Mutating a nanobody against a helix-turn-helix protein

The target, a helix-turn-helix domain-containing protein from Actinomycetes: MVHRVQVRAIDNDERNRLLRIVRRSSGSVVTWRRAQMVLLSAQGMGVPEIAKVTFTSPDRVRDVLHDFNADGFDSLKPKYQAGGHRSSACLSGSRSRRSR

The starting nanobody: QVQLVESGGGLVQAGDSLRLSCAASGRTFSLNVMGWFRQAPGKERERVASIFLDDGTTDYADSVKGRFTISRDNAKRTLYLQMNTLKPEDTAVYYCAAADRSLNQYWGQGTQVTVSS

Here is the predicted structure of the unmutated complex.
């Protein structure tokens, strides 16, 4: 059995937004590469093929898809450059723990 | 149209170094990413290393991290793969590859690297 990772269902507005990101001549290279991976998955392409055509690793592709499924378009932006991270919740048990 | 021609392959001993070259010609201004792939006998082709032409970001397969270095000479339109500390399991045909932003792919004919123990 092979576990398959895919992007969640996306609507037409999300699809159009992804297309705009991919076609922009400016903006973060990281962001448009991630958007391209998400769009290919939404079109039905599996992780191994996505990795081949985007010249990256299957693990990198899986991470991008998981992050998009969890955090949506915010996941497409680069993380902190100085090794920072998004703030953790202040709760011990009142809110869910968040992926860093 | 983009044409890719590899060179620099050969027979070496384990522990040796080898540098592969890939000369690119044609509409190279449209390329977004270049990389090296390899195929050993009886195995599927695998990605070895990639370089993204916009910002120079590189990505390596785990099996070659720390031993191989991908680089590019923009003036000569040449992609390189420096392979250090070669192992018998690195034996394969090595292919230069590139893609444009529309994901059209271009492939070289390949160059044989054989690492004897």
């Amino acid at each position: 059995m092979v576990h398959r990772v895919q992007v969640r269902a996306i609507d037409n507005d999300e699809r159009n937004r992804l297309l705009r990101i991919v076609r922009r001549s400016s903006g973060s290279v990281v962001t448009w590469r991630r958007a391209q991976m998400v769009l290919l998955s939404a079109q039905g392409m599996g992780v191994p093929e996505i990795a081949k055509v985007t010249f990256t690793s299957p693990d990198r592709v899986r991470d991008v898809l998981h992050d998009f499924n969890a955090d949506g378009f915010d996941s497409l932006k680069p993380k902190y450059q100085a090794g920072g991270h998004r703030s953790s919740a202040c709760l011990s048990g009142s809110r869910s723990r968040r992926s860093r | 149209q983009v044409q890719l021609v590899e060179s620099g392959g050969g027979l070496v001993q384990a522990g040796d170094s080898l540098r592969l070259s890939c000369a690119a010609s044609g509409r190279t201004f449209s390329l977004n990413v270049m990389g090296w792939f390899r195929q050993a006998p009886g195995k599927e082709r695998e990605r070895v290393a990639s370089i993204f032409l916009d910002d120079g970001t590189t990505d390596y397969a785990d099996s070659v991290k720390g031993r191989f270095t991908i680089s590019r000479d923009n003036a000569k339109r040449t992609l390189y793969l420096q392979m250090n500390t070669l192992k018998p399991e690195d034996t394969a045909v090595y292919y230069c590859a590139a893609a444009d932003r529309s994901l059209n792919q271009y492939w070289g004919q390949g160059t044989q690297v054989t690492v004897s123990s």

The site combines helical target residues, including Val29, Trp32 and Arg33, with loop residues such as Phe55, Thr56 and Ser57. Nanobody numbering is sequential along the chain, with no antibody scheme applied. Every structure and binding outcome here comes from computation, and nothing has been measured. Each variant is made from, and compared with, the best design so far.

1. Q: Gain, loss or no change from Phe52Gly/Asp54Ser? A: A large predicted loss. In the binder's CDR2, Phe52 rests against target Arg33 and Asp54 against target Val29. With both shortened, no reliable binding pose emerges. Lost packing is a plausible cause, but the two mutations can't be separated here.

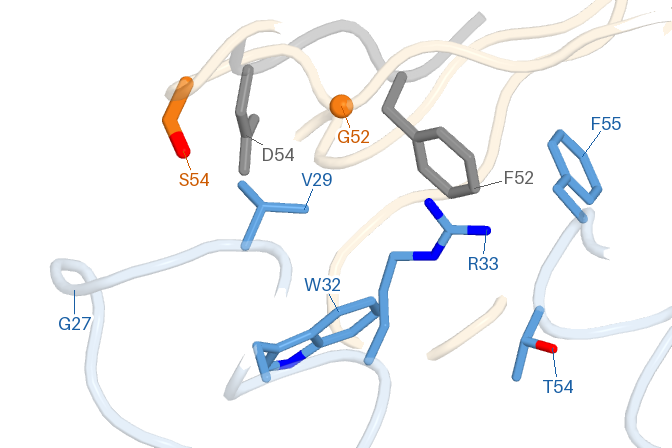
Phe52Gly/Asp54Ser near target Val29, Trp32 and Arg33, with old side chains in gray, new ones in orange and target residues in blue. Here and below, any dashes link polar atoms that lie close in one sampled model; the description keeps to bonds found in a majority of the models.

2. Q: Would Phe52Ser make the binder hold the target more firmly? A: No, less firmly, by prediction. Changing this position alone leaves the pose uncertain. A small, polar serine presumably can't replace the broad ring lying against target Arg33.

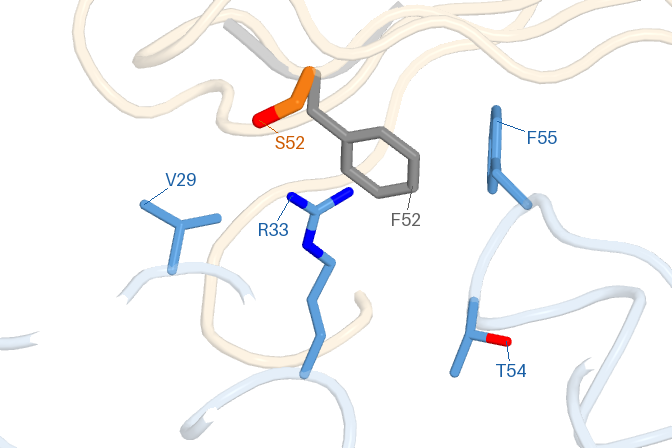
Phe52Ser laid onto the earlier design's pose, near target Arg33 and Phe55.

3. Q: How does Asn32Tyr alter the interaction? A: The modelled interaction is enhanced. In CDR1, Asn32 touches target Trp32, while tyrosine reaches both Trp32 and Arg33. The wider aromatic surface seems to outweigh two losses: binder Asp55's salt bridge to target Arg33, and binder Arg101's backbone hydrogen bond to target Gln36. Tyr32 is carried forward.

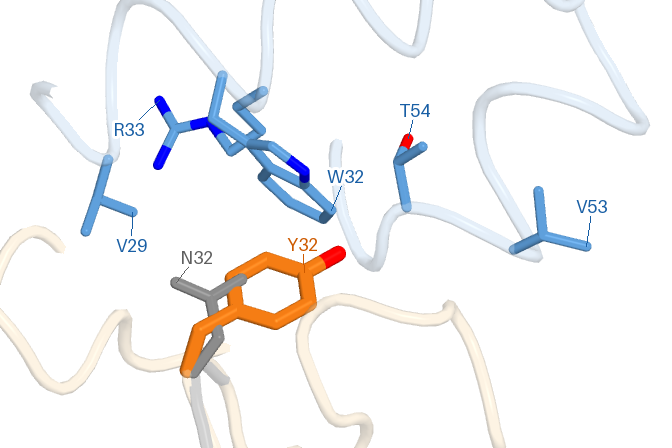
Asn32Tyr near target Trp32 and Arg33, with the old binder laid onto the new pose.

4. Q: How does Gln105His change affinity? A: It probably raises it, going by the prediction. Gln105 in CDR3 lies against target Phe55. Histidine keeps that contact, packs against target Val53 and hydrogen-bonds to its backbone, a double role that suits a polar ring. Binder Asp59 also gains contact with target Ser57. His105 joins the best design so far.

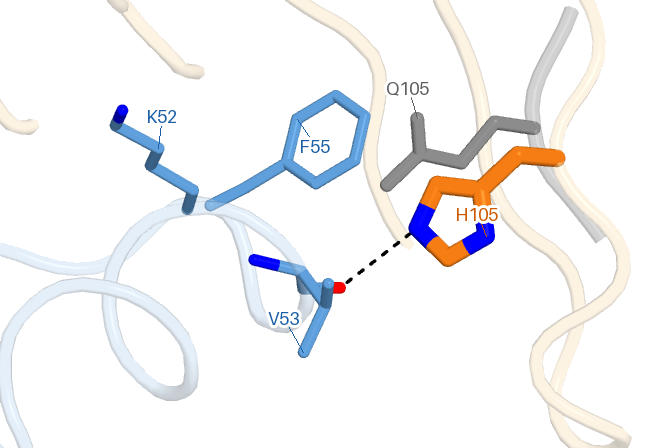
Gln105His beside target Lys52, Val53 and Phe55.

5. Q: With Gly35Leu, is binding tightened or loosened? A: Greatly loosened, the model suggests. Gly35 in CDR1 only grazes target Phe55, and with leucine there is no dependable pose. The extra bulk may be hard to accommodate in this design.

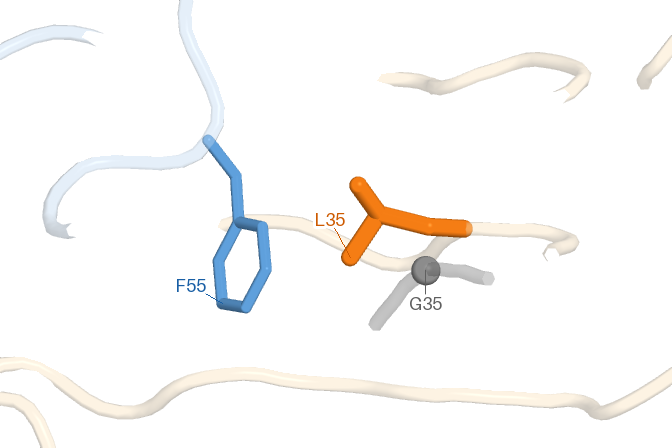
Gly35Leu beside target Phe55.

6. Q: Gain, loss or no change from Ser50Leu? A: A large computed loss. Ser50 in CDR2 sits against target Phe55 and hydrogen-bonds to its backbone. Leucine's side chain can't make that bond and needs more room, either of which could explain why no convincing pose is found.

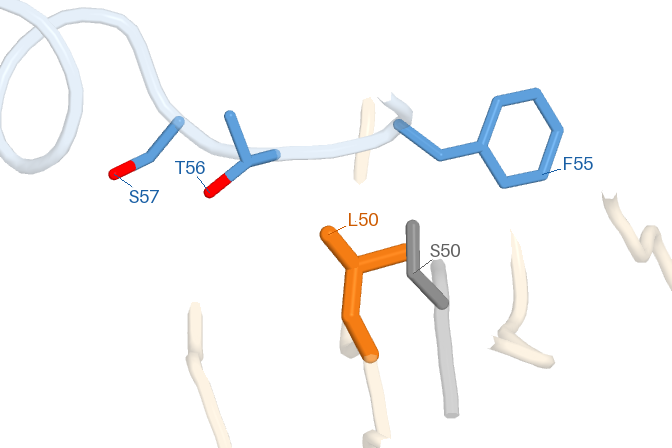
Ser50Leu near target Phe55, Thr56 and Ser57.

7. Q: Would Phe52Tyr give a firmer hold? A: No, the predicted hold is weaker. Binder Phe52 now touches both Arg33 and Phe55 on the target. Tyrosine keeps Arg33 and hydrogen-bonds to target Thr56, but loses Phe55. Binder Asp59 adds a hydrogen bond to target Ser57 and a salt bridge to Arg60, yet these polar gains apparently don't repay the lost ring contact.

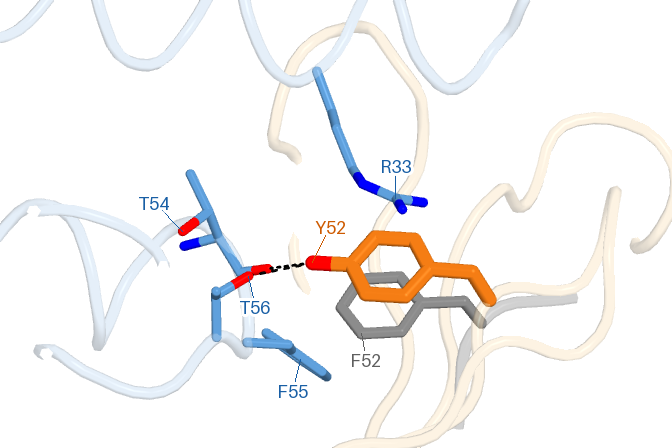
Phe52Tyr among target Arg33, Phe55 and Thr56.

8. Q: What does Phe52His/Asp59Arg do to the interaction? A: It is sharply diminished in the model, with no trustworthy pose. Histidine offers target Arg33 and Phe55 a smaller, more polar ring. Arginine reverses the charge of a CDR2 residue that touches target Thr56 and bonds to the Ser57 backbone, close to positive Arg60. Either mutation could be responsible.

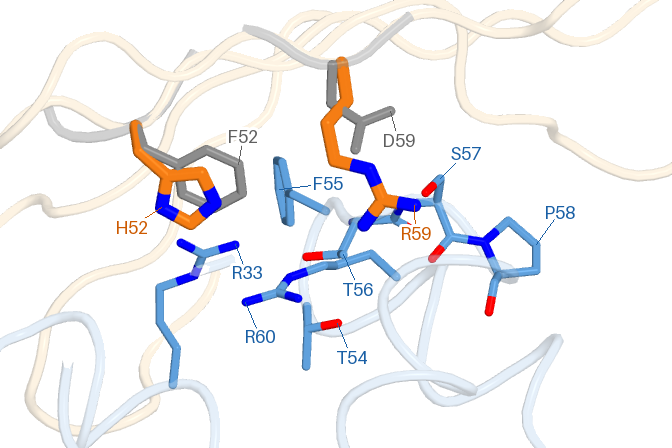
Phe52His/Asp59Arg laid onto the earlier design's pose, near target Arg33, Phe55, Ser57 and Arg60.

9. Q: How does Asp54Glu change affinity? A: Predicted affinity stays about the same. The longer acid still packs against target Val29 and adds a hydrogen bond to its backbone, with no evident benefit. The best design so far keeps Asp54.

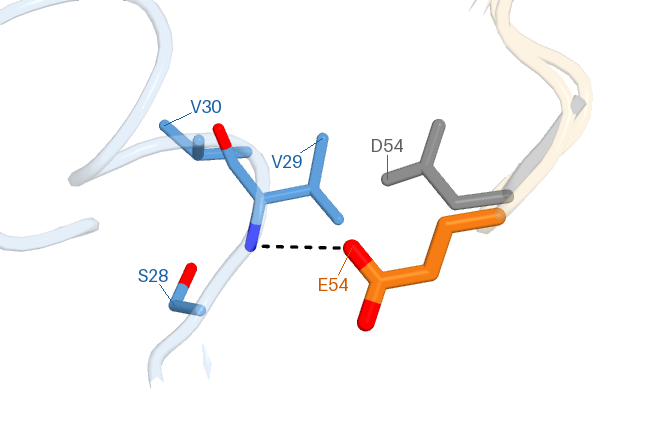
Asp54Glu near target Ser28, Val29 and Val30.

10. Q: Does Gly35Leu/Thr57Ser tighten or loosen binding? A: It loosens the computed binding considerably. Leu35 packs against target Phe55, and Ser57 in CDR2 brushes target Arg33, where threonine has no steady contact. Binder Tyr32, Asp59 and Arg101 gain contacts, but binder Ser50 and Phe52 stop packing on Phe55, and binder Glu44 loses a salt bridge to target Lys52. Gly35Leu also fares badly alone, so the serine can't be singled out.

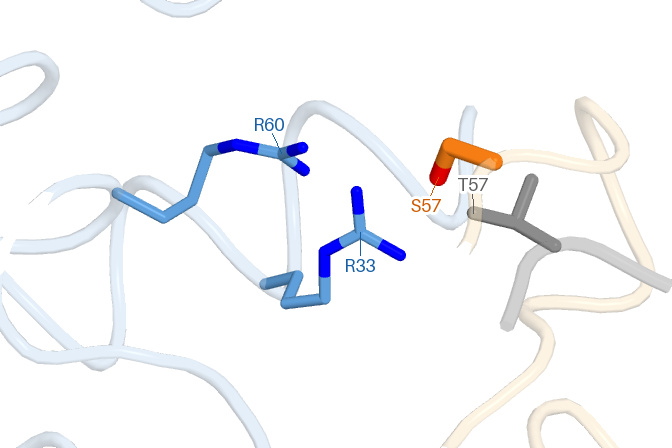
Thr57Ser near target Arg33 and Arg60.

11. Q: Gain, loss or no change from Asp54Phe? A: A large loss is predicted. The ring touches target Val29, as aspartate does, but binder Asp59 loses its packing and backbone hydrogen bond with target Ser57. Since glutamate is tolerated, this position may prefer an acid to a bulky hydrophobic group.

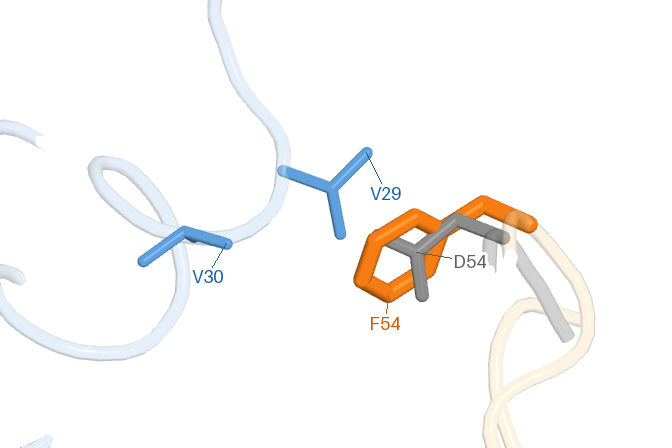
Asp54Phe beside target Val29 and Val30.

12. Q: Would the binder grip more firmly with Val33Asp? A: No, a weaker grip is expected. This CDR1 position trades packing against target Phe55 for a salt bridge to target Arg33. Binder Tyr32 also loses target Trp32 and Arg33, and binder Asp59 loses its backbone bond to target Ser57, though binder Phe52 picks up Thr56. A charge seems a poor substitute for this hydrophobic packing.

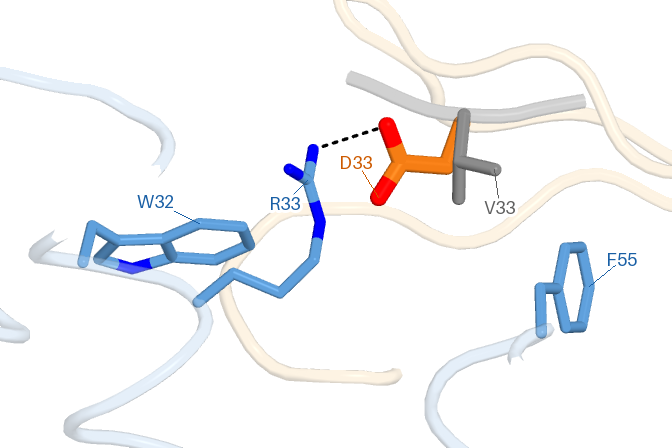
Val33Asp among target Trp32, Arg33 and Phe55.

13. Q: How does Gly35Leu/Leu103Pro alter the interaction? A: The predicted interaction is greatly enhanced. Leu35 packs against target Phe55, which glycine only skims. In CDR3, Leu103 touches target Gln36, while proline has no lasting target contact. Binder Tyr32 gains target Val29 and Phe55, and binder Asp59 gains a hydrogen bond to Ser57. Binder Ser50 and Ala97 stop packing on Phe55, and the Glu44 salt bridge goes. Leu35 does poorly without the proline, so proline may reshape CDR3 to accommodate it, though the contacts don't establish this and Pro103 is untested alone. Both mutations are carried forward.

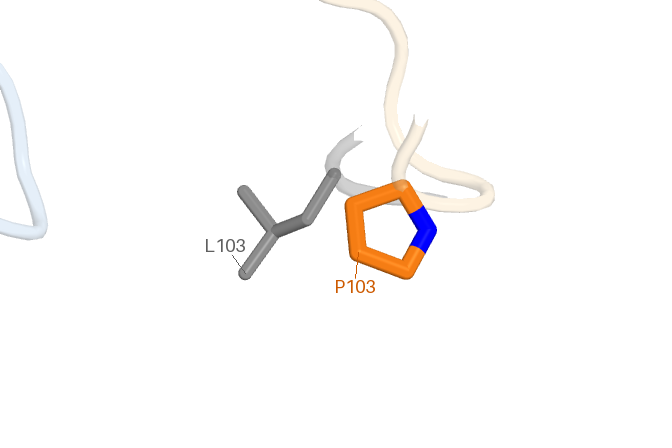
Leu103Pro with the old binder laid onto the new pose, and no target residue close enough to draw.

14. Q: What does Phe52Val do to affinity? A: It probably lowers it a great deal, as the model finds no reliable pose. Valine is hydrophobic but short, and likely can't span target Arg33 and Phe55 as the phenyl ring does.

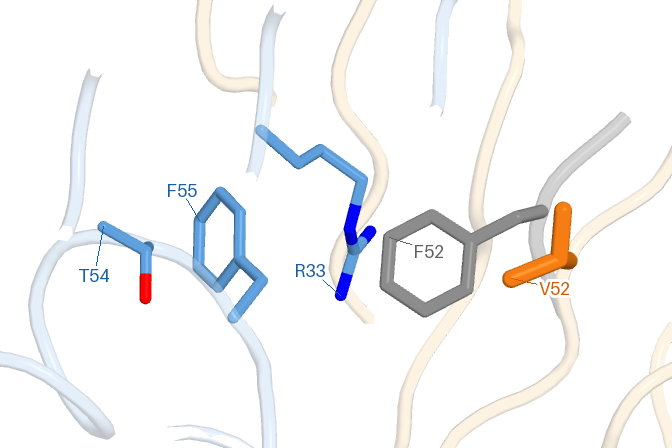
Phe52Val near target Arg33, Thr54 and Phe55.

15. Q: With Asp55Tyr, is binding tighter or looser? A: Much looser, by prediction. Asp55 in CDR2 hardly reaches target Val30. Tyrosine packs against it, but the binder shifts on the target, suggesting that the ring gains this contact at the expense of the overall fit.

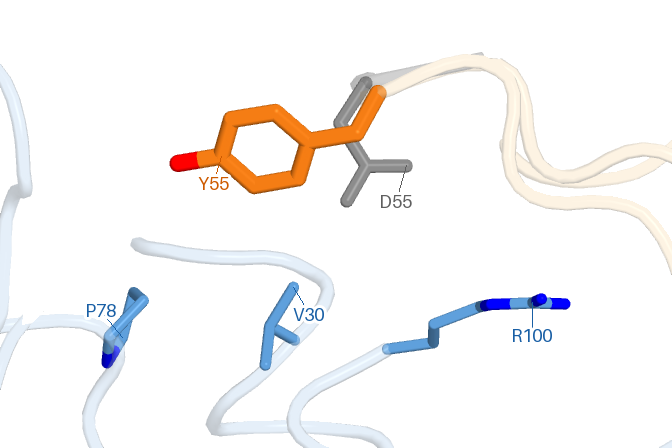
Asp55Tyr near target Val30, Pro78 and Arg100.

16. Q: Gain, loss or no change from Ala99Met? A: A large modelled loss. Both side chains touch target Phe55 from CDR3, but with methionine the pose moves. Binder Val33 and Phe37 lose Phe55, and binder Arg47 loses target Thr56. The longer side chain probably crowds the pocket.

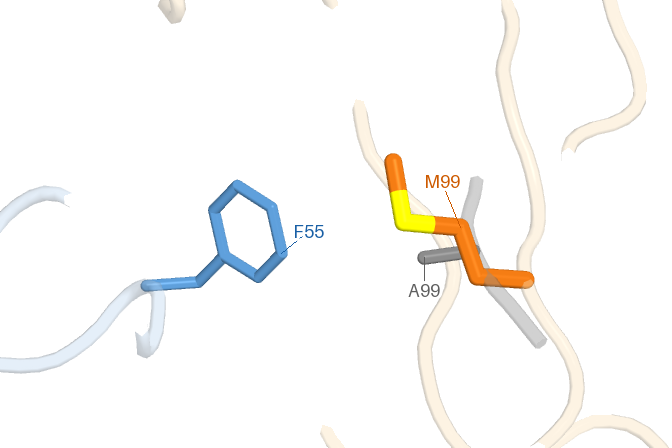
Ala99Met beside target Phe55.

The best design overall is variant 13, carrying Asn32Tyr/Gly35Leu/Leu103Pro/Gln105His. It is predicted to bind far better than the start, with a confidently modelled interface.

Its sequence: QVQLVESGGGLVQAGDSLRLSCAASGRTFSLYVMLWFRQAPGKERERVASIFLDDGTTDYADSVKGRFTISRDNAKRTLYLQMNTLKPEDTAVYYCAAADRSPNHYWGQGTQVTVSS

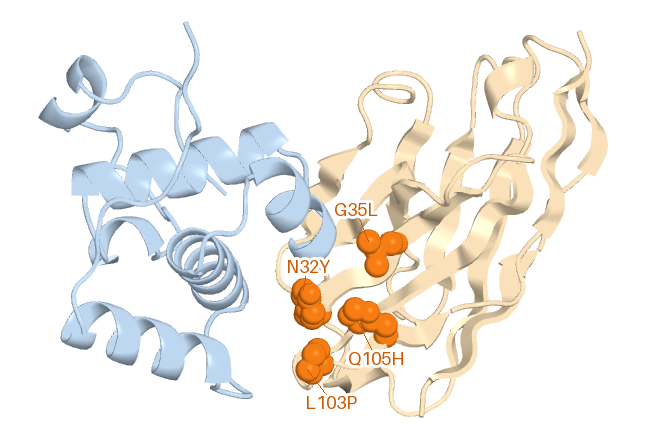
The final complex, with the target in pale blue, the binder in pale orange and side chains that differ from the start as orange spheres.

So what does this target want? The predictions favor a close-fitting, largely hydrophobic pocket around target Phe55, built from binder Tyr32, Val33, Leu35, Phe52, Ala99 and His105, with framework Phe37 and Arg47. Position 32 benefits from an aromatic ring that also reaches target Val29 and Trp32. Position 52 does best with phenylalanine, spanning target Arg33 and Phe55. Leucine at 35 is favored only alongside proline at 103.

Around that pocket, the predictions favor polar binder residues: Ser50 bonding to the target's Phe55 backbone, Asp59 bonding to Thr56 and Ser57, and an acid at 54 beside Val29. Binder Arg101, never mutated, covers target Ser26, Val29 and Trp32 and bonds to the Gly27 backbone. They argue against large hydrophobic replacements at binder positions 50, 54, 55 and 99, and against giving up packing on Phe55 for a new hydrogen bond or salt bridge.